Mutations in a nanobody against a Hyphomicrobiales AMP-dependent synthetase/ligase domain

The target was an AMP-dependent synthetase/ligase domain-containing protein from a Hyphomicrobiales bacterium.

Target sequence: MPNTDVKISDESEILVKGENVMNGYFKDPDATKNAFSEEWLKTGDVGVFDKDDYLVITDRMKDIIVNSGGDNISPTKIETMLVMEPGINQAMVYGDGEKYLVAIIVIDTSFVNEMQPSKKIIDEALKRVNHQLSAIEKVKNYIIVDEEFTVENEMMTPSMKIKRYKVLEKYEDALRALYTI

Starting nanobody, numbered sequentially along the chain: QVQLVESGGGPVEAGGSLRLSCAASGRTSDILMMAWFRQAPGKEREFLSVLFWSSGRTSIADSVKGRFTMSRDPAKITVYLQMNGLKPEDTAVYYCAAKGKGGYIGLNFPEGYDDWGQGTQVTVSS

Co-folded model of the target and the binder:
Amino acid sequence: MPNTDVKISDESEILVKGENVMNGYFKDPDATKNAFSEEWLKTGDVGVFDKDDYLVITDRMKDIIVNSGGDNISPTKIETMLVMEPGINQAMVYGDGEKYLVAIIVIDTSFVNEMQPSKKIIDEALKRVNHQLSAIEKVKNYIIVDEEFTVENEMMTPSMKIKRYKVLEKYEDALRALYTI
Amino acid sequence: QVQLVESGGGPVEAGGSLRLSCAASGRTSDILMMAWFRQAPGKEREFLSVLFWSSGRTSIADSVKGRFTMSRDPAKITVYLQMNGLKPEDTAVYYCAAKGKGGYIGLNFPEGYDDWGQGTQVTVSS
């Protein structure tokens, strides 16, 4: 696109500027004002430039976790690492406004029907994943479920993204309970 | 440690109703949630329902949704399972379980609970 500039904000949001950027939302000055950071349009996406200067979109801004210390945390990064582990089918990270992160983990029941308890398998997986994470990104506790998130149960979109709000409608009490000590 | 005592089981005809009770005693101030499970002969324990103690909210397994409801009496530190429209396949030993603070939560998994009752038999005749 001609004359379009791209940068990454301090909050890791992808910002765009140029002739192809819209001049405002129709009949909504407050939405227009909120859509810009100075002259830059907020895309609502989180991104980084890779080693070859290609823009990589990593998250939606609405999905970014801001912990109680004000740190911005990408749940997608952590979730991708978790599902690469044996015994973890799906995962969703939780902790917006909290002191530390927790997760809901959908176990792979074919894997955990073997001789090992599911807790041991998940604890070892978390140990490996947490070793690769910064202190603010570590997942400190979890809930385990065996119900897969699907399009049929309305927990996923047809594009195969977890509907975080639908998962929270069902499991938020359990996730919040992990913070009672 | 929490001690759990179930009651209210027994024989019932198909289509009938029963109300189970589970009274908690001991170190009850640490109870985070209480749950109902059942175990039919030759089968693994099946999750039925959980109640979160601080909010009083419940979650019911899909297999019994619409027929079973869970409730509590916080003054007696007691949970109930109201079972309606009972079927012969509901025949099982019904167990109450409690989870205290700390550790992970295995909502649907028996190993996620710290304390268990001895169970009460429910037998549904056709």

All structures were modelled, and every statement about binding is a prediction from those models rather than a measurement.

1. The variant carrying Y104L, in CDR3, was predicted to bind more tightly than the starting design, which served as the first baseline. Y104 had rested against target K119, Y142 and I144. The leucine stayed on K119 and Y142 and exchanged I144 for M115. Binder F109 and E111 also reached target M115, and binder S59 met target K170. Hydrogen bonds were lost from binder G103, I105 and E111 to target N141, Y142 and S118, respectively. A smaller aliphatic side chain may have let the loop settle into nonpolar contacts that outweighed those bonds. Y104L was carried forward.

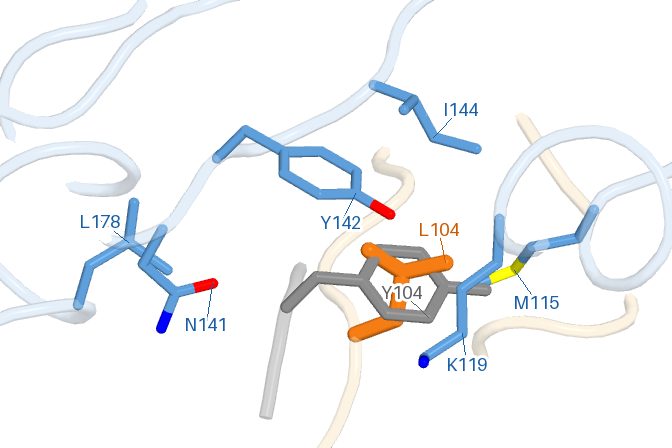
Y104L beside target M115, K119, Y142 and I144, with the old side chain in gray, the new one in orange and target residues in blue. Here and below, any dashes link polar atoms that lie close in one sampled model; some don't hold up in repeat predictions, and the text doesn't count them.

2. With L32F+L104M+G106F, predicted binding was much weaker than for the baseline. In CDR1, L32 had touched target A177. In CDR3, L104 had lain against target M115, K119 and Y142, while G106 only grazed M115 and I144. The variant could not be placed reliably on the target, so there were no new contacts to inspect, and the loss could not be assigned to any one mutation. The baseline was unchanged.

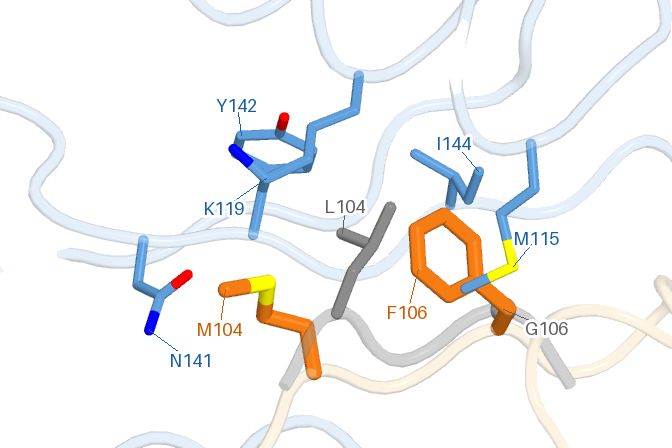
L104M and G106F laid onto the earlier design's pose, near target M115, K119, Y142 and I144.

3. G106F alone was also predicted to bind far more weakly. It put a large ring where glycine had made only glancing contact with target M115 and I144, and the model found no dependable binding mode. Those nonpolar neighbours should suit phenylalanine chemically, so the contacts did not explain the result. The loop, with its other residues as they then stood, may have been unable to accommodate the change. The mutation was set aside.

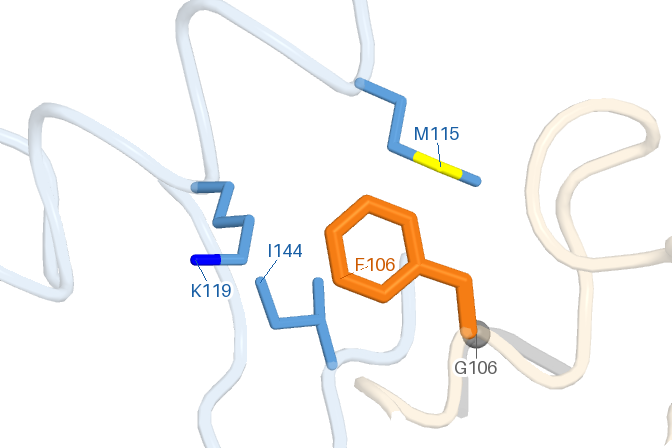
G106F with target M115, K119 and I144.

4. The combination R57G+L104M+I105Y gave much weaker predicted binding. R57, in CDR2, had formed a salt bridge with target D173, which glycine cannot make. I105, in CDR3, had contacted target I143 and L178 and shared a backbone hydrogen bond with I144. No reliable complex emerged. Loss of the charge pair was a plausible cause, but the two CDR3 mutations could also have contributed. The Y104L design remained the baseline.

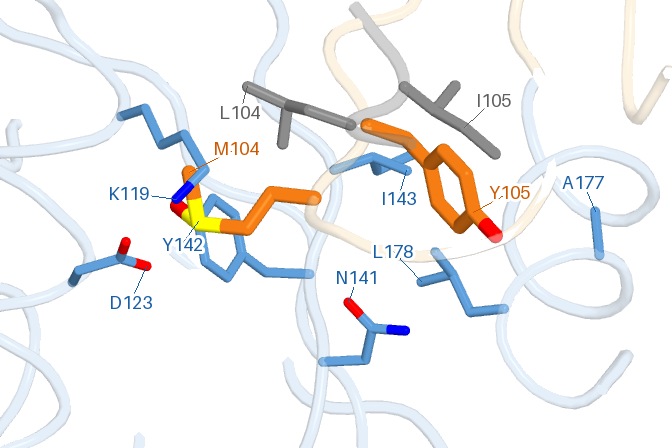
I105Y and L104M among target K119, Y142, I143, A177 and L178.

5. The L32F+I105Y+G106F variant was predicted to bind more tightly. F32 kept the contact with target A177 and extended to I181. Y105 preserved the backbone hydrogen bond with target I144 and the contact with L178, and traded I143 for I181. F106 lay against target M115, K119 and I144, a surface the glycine had left largely uncovered. Elsewhere, binder F52 gained target A177, S54 formed a hydrogen bond with target T180, and L104 moved from target M115 to D123. Binder S55 lost its hydrogen bond to target D173, and S59 left target K170.

The rings probably helped by covering more nonpolar surface on the target's strand and neighbouring helices. Each mutation had already appeared in a variant predicted to bind far more weakly, which suggested that their effects depended on one another and on the surrounding residues. None could be credited alone, and all three entered the baseline.

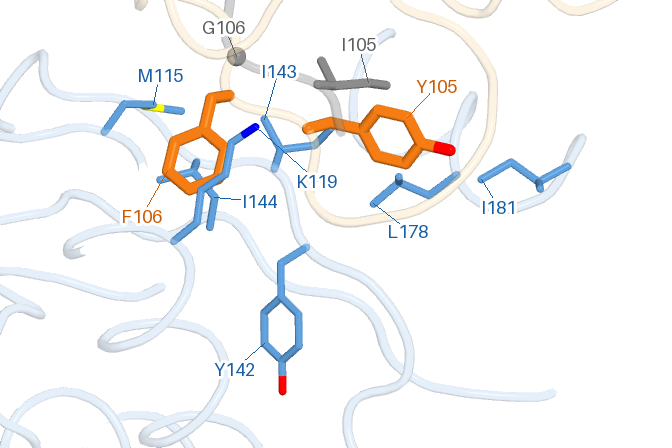
I105Y and G106F against target M115, K119, I143, I144, L178 and I181.

6. Predicted binding became much weaker with F32V+R57K+G112Y. Valine shortened the side chain that had reached target A177 and I181. Lysine retained the charge of R57 but not the guanidinium group that had paired with target D173. Tyrosine added bulk at CDR3 position 112, which had made no consistent contact with the target. The variant's placement was too uncertain to separate these effects, and it was dropped.

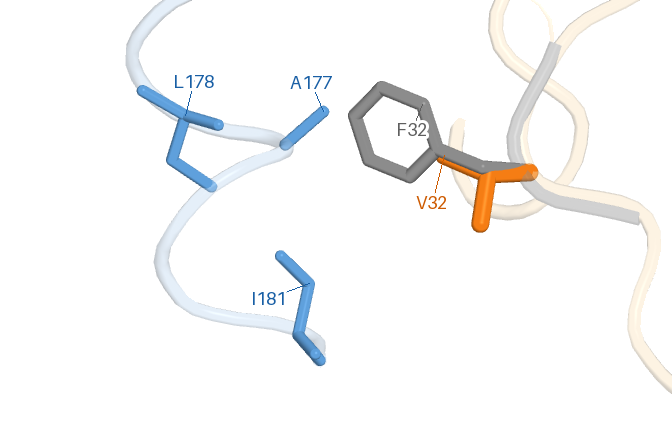
F32V laid onto the earlier design's pose, beside target A177, L178 and I181.

7. F52M+L104F+F106L was predicted to bind far more weakly than the baseline. In CDR2, M52 touched the same target residues as the phenylalanine had: D173, A174 and A177. F104 kept target Y142 but left D123 and L126 for S118, K119 and I144. L106 retained target I144 and lost M115 and K119. Binder N108 gained contact with target D146, while S54 lost its hydrogen bond to target T180. Moving the ring from position 106 to 104 may have fitted the target helix less well, although an effect of F52M could not be excluded. None of the three was kept.

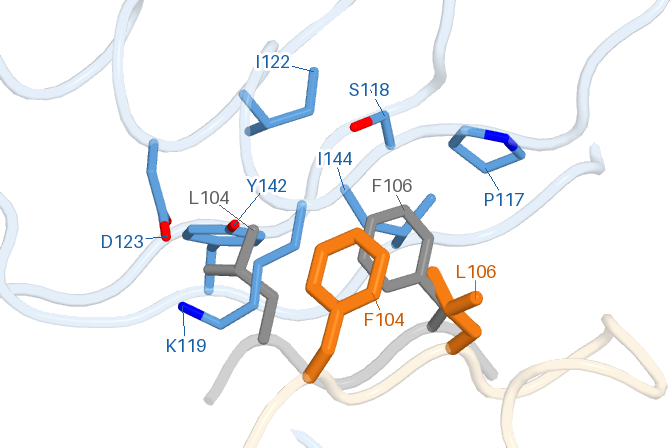
L104F and F106L near target S118, K119, I122, D123, Y142 and I144.

8. The single mutation Y105V led to much weaker predicted binding. Y105 had linked two parts of the site, its backbone bonding to the target strand at I144 and its side chain touching L178 and I181. The variant had no well-defined position on the target. Valine could in principle make the same backbone bond, so its shorter reach was the likelier problem. Tyrosine was retained.

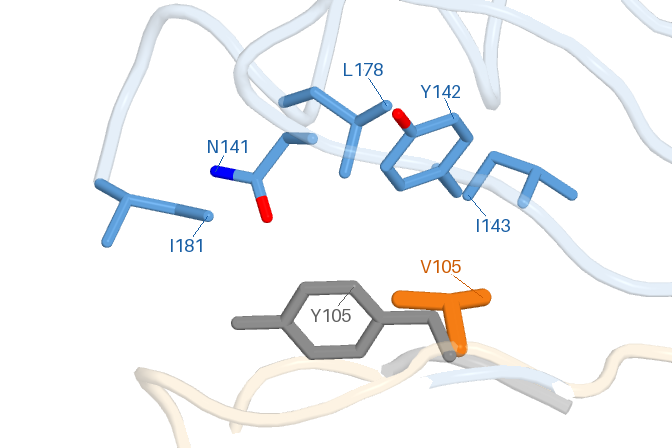
Y105V laid onto the earlier design's pose, with target Y142, I143, L178 and I181.

9. The F106Y variant was predicted to bind far more weakly. F106 had sat against target M115, K119 and I144, and adding a hydroxyl left the model without a trustworthy complex. The hydroxyl may have crowded this largely nonpolar patch or been buried without a partner, though no new contacts were available to check either idea. The baseline kept F106.

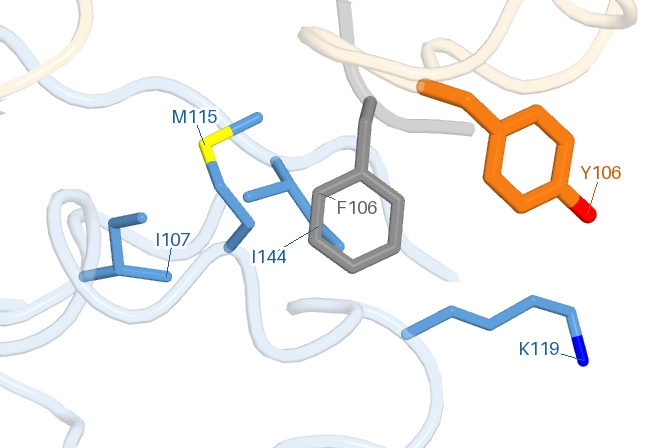
F106Y with target I107, M115, K119 and I144.

10. For F52Y, predicted binding was again much weaker. Y52 still touched target D173 and A174 but no longer reached A177. In CDR3, L104 shifted from target D123 to K119, F106 lost K119, and L107 gained target A174. The hydroxyl may have disturbed the ring's fit against the helix and thereby nudged CDR3, but these modest changes did not fully account for so large a loss. The mutation was not adopted.

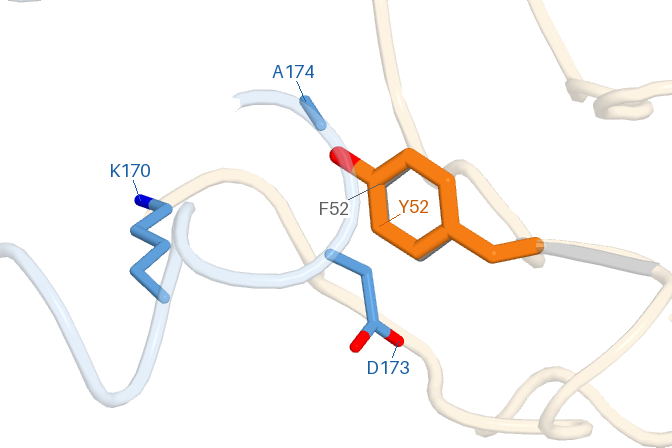
F52Y near target K170, D173 and A174, with the old binder laid onto the new pose.

11. F32A produced a variant predicted to bind far more weakly. It removed the ring that had covered target A177 and I181, and the nanobody could no longer be positioned with confidence. Because this was a single mutation, it indicated that the baseline relied on a substantial side chain at this CDR1 position, probably to cover the nonpolar end of the target helix. F32 stayed.

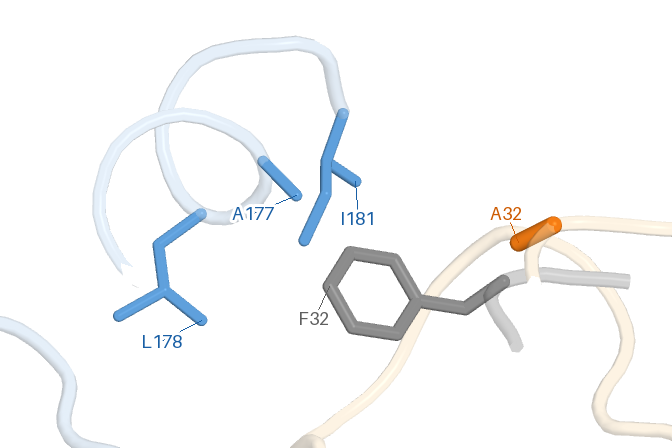
F32A beside target A177, L178 and I181.

12. With F109M, in CDR3, the nanobody was predicted to bind more tightly. Methionine contacted the same target residues as phenylalanine: I107, I144, V145 and D146. Binder F32 gained target L178, whereas L104 lost target Y142, and F106 and E111 lost target M115. The contacts alone did not explain the improvement. A flexible, unbranched side chain may have fitted the strand surface with less strain than a rigid ring. This variant became the baseline.

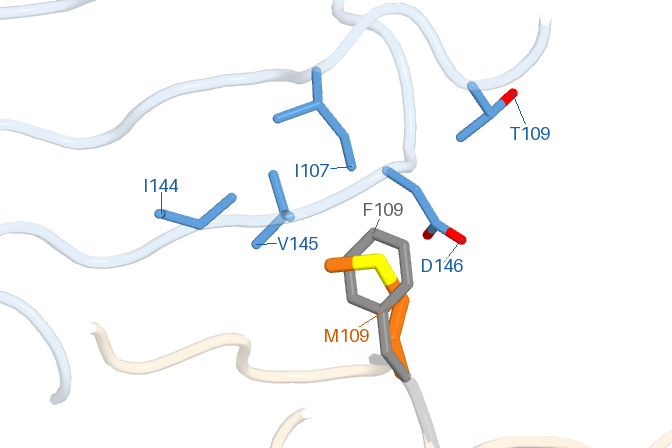
F109M against target I107, I144, V145 and D146.

13. F106V resulted in much weaker predicted binding. Valine kept target I144 but lost K119, as leucine had in variant 7. The nanobody also shifted on the target, with binder L104 leaving target I122 and D123 and binder F32 leaving target L178. The ring at 106 therefore appeared to span the gap between the target's strand and helix and to steady contacts beyond its own. The baseline did not change.

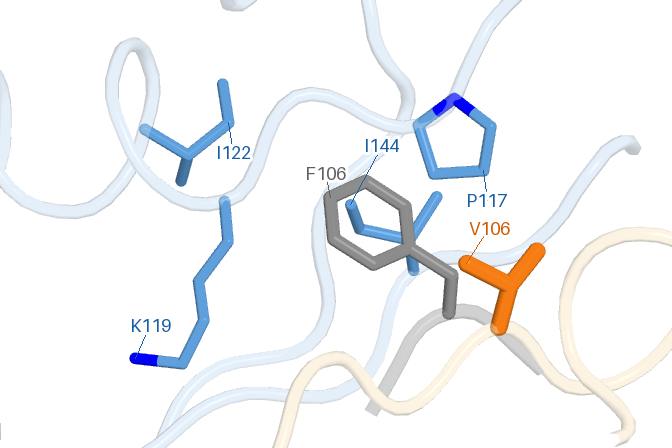
F106V with target P117, K119, I122 and I144.

14. The CDR3 mutations Y105D+L107M+G112T were together predicted to make the nanobody bind far more weakly. Binder Y105 and L107 had both formed backbone hydrogen bonds with target I144. Y105 had also touched target L178 and I181, L107 had rested on target I143, V145 and Y171, and G112 had only brushed target K119. No credible pose was obtained. A short, charged aspartate in a nonpolar site was the most obvious mismatch, but its effect was not isolated. The variant was discarded.

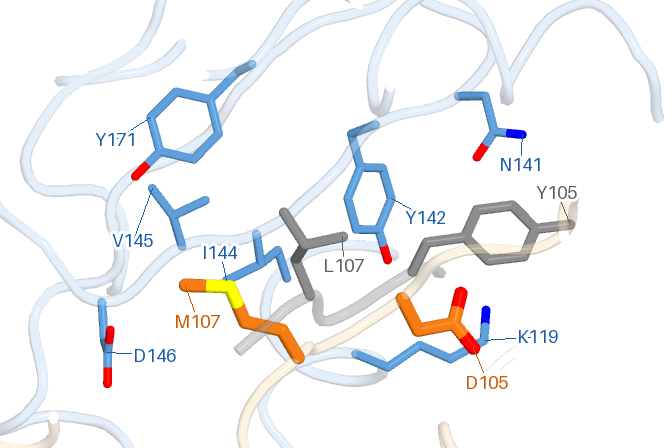
Y105D and L107M near target Y142, I144, V145, D146 and Y171.

15. F32M+M109I+E111D was likewise predicted to bind much more weakly. The mutations removed the ring against target A177, L178 and I181, put a branched side chain where methionine had met target I107 and I144 to D146, and shortened CDR3 residue 111, which had a backbone-mediated hydrogen bond to target K119. The modelled complex was unreliable, so conservative-looking substitutions had been disruptive in combination, with no single cause identifiable. They were not carried forward.

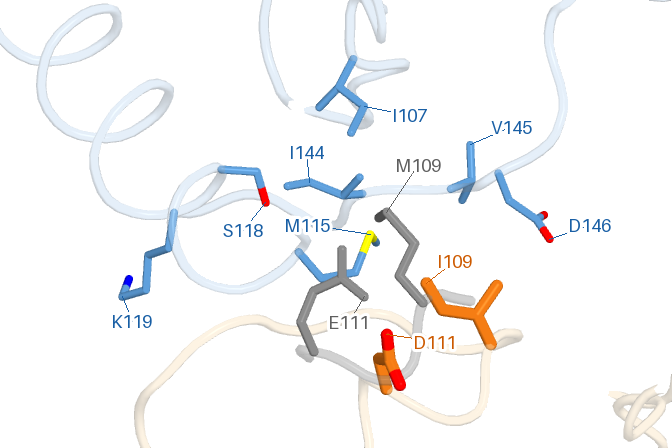
M109I and E111D among target I107, K119, I144, V145 and D146.

The best design was variant 12, which carried L32F+Y104L+I105Y+G106F+F109M. It was predicted to bind far more tightly than the starting nanobody, and its interface was modelled with confidence.

Final sequence: QVQLVESGGGPVEAGGSLRLSCAASGRTSDIFMMAWFRQAPGKEREFLSVLFWSSGRTSIADSVKGRFTMSRDPAKITVYLQMNGLKPEDTAVYYCAAKGKGGLYFLNMPEGYDDWGQGTQVTVSS

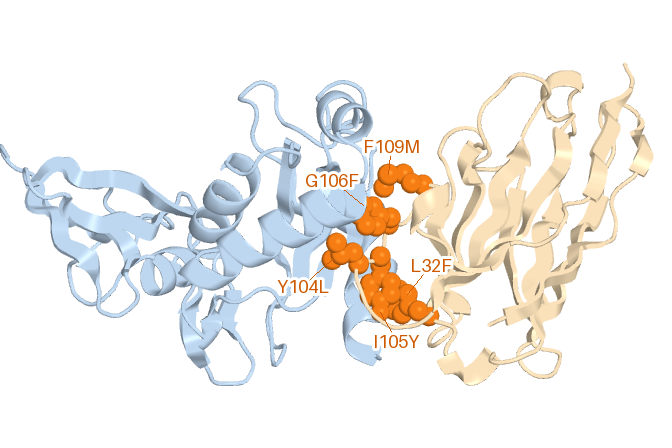
The whole final complex, with the target in pale blue, the binder in pale orange and the side chains that differ from the start as orange spheres.

For this target, the predictions favored a CDR3 that paired with the strand at I144 through the backbones of binder residues 105 and 107 and covered the surrounding surface with mostly nonpolar side chains. The preferred residues were leucine at 104 against the target helix bearing I122, D123 and L126, tyrosine at 105 against target L178 and I181, and phenylalanine at 106 between target K119 and I144. Leucine at 107 lay against target Y171, and flexible methionine was favored over phenylalanine at 109. Binder F32 and F52 covered the target helix from D173 to L178. Polar support came from binder R57 with target D173, D62 with K170, S54 with T180, N108 with D146 and E111 with K119, although none of these was tested alone and D62 also sat near the like-charged target E147.

The predictions disfavored small side chains at binder positions 32, 105 and 106 once the three rings were in place, and an added hydroxyl on F52 or F106. They also argued against judging these positions independently, since phenylalanine at 106 was strongly unfavorable when introduced alone but hard to replace once F32 and Y105 accompanied it.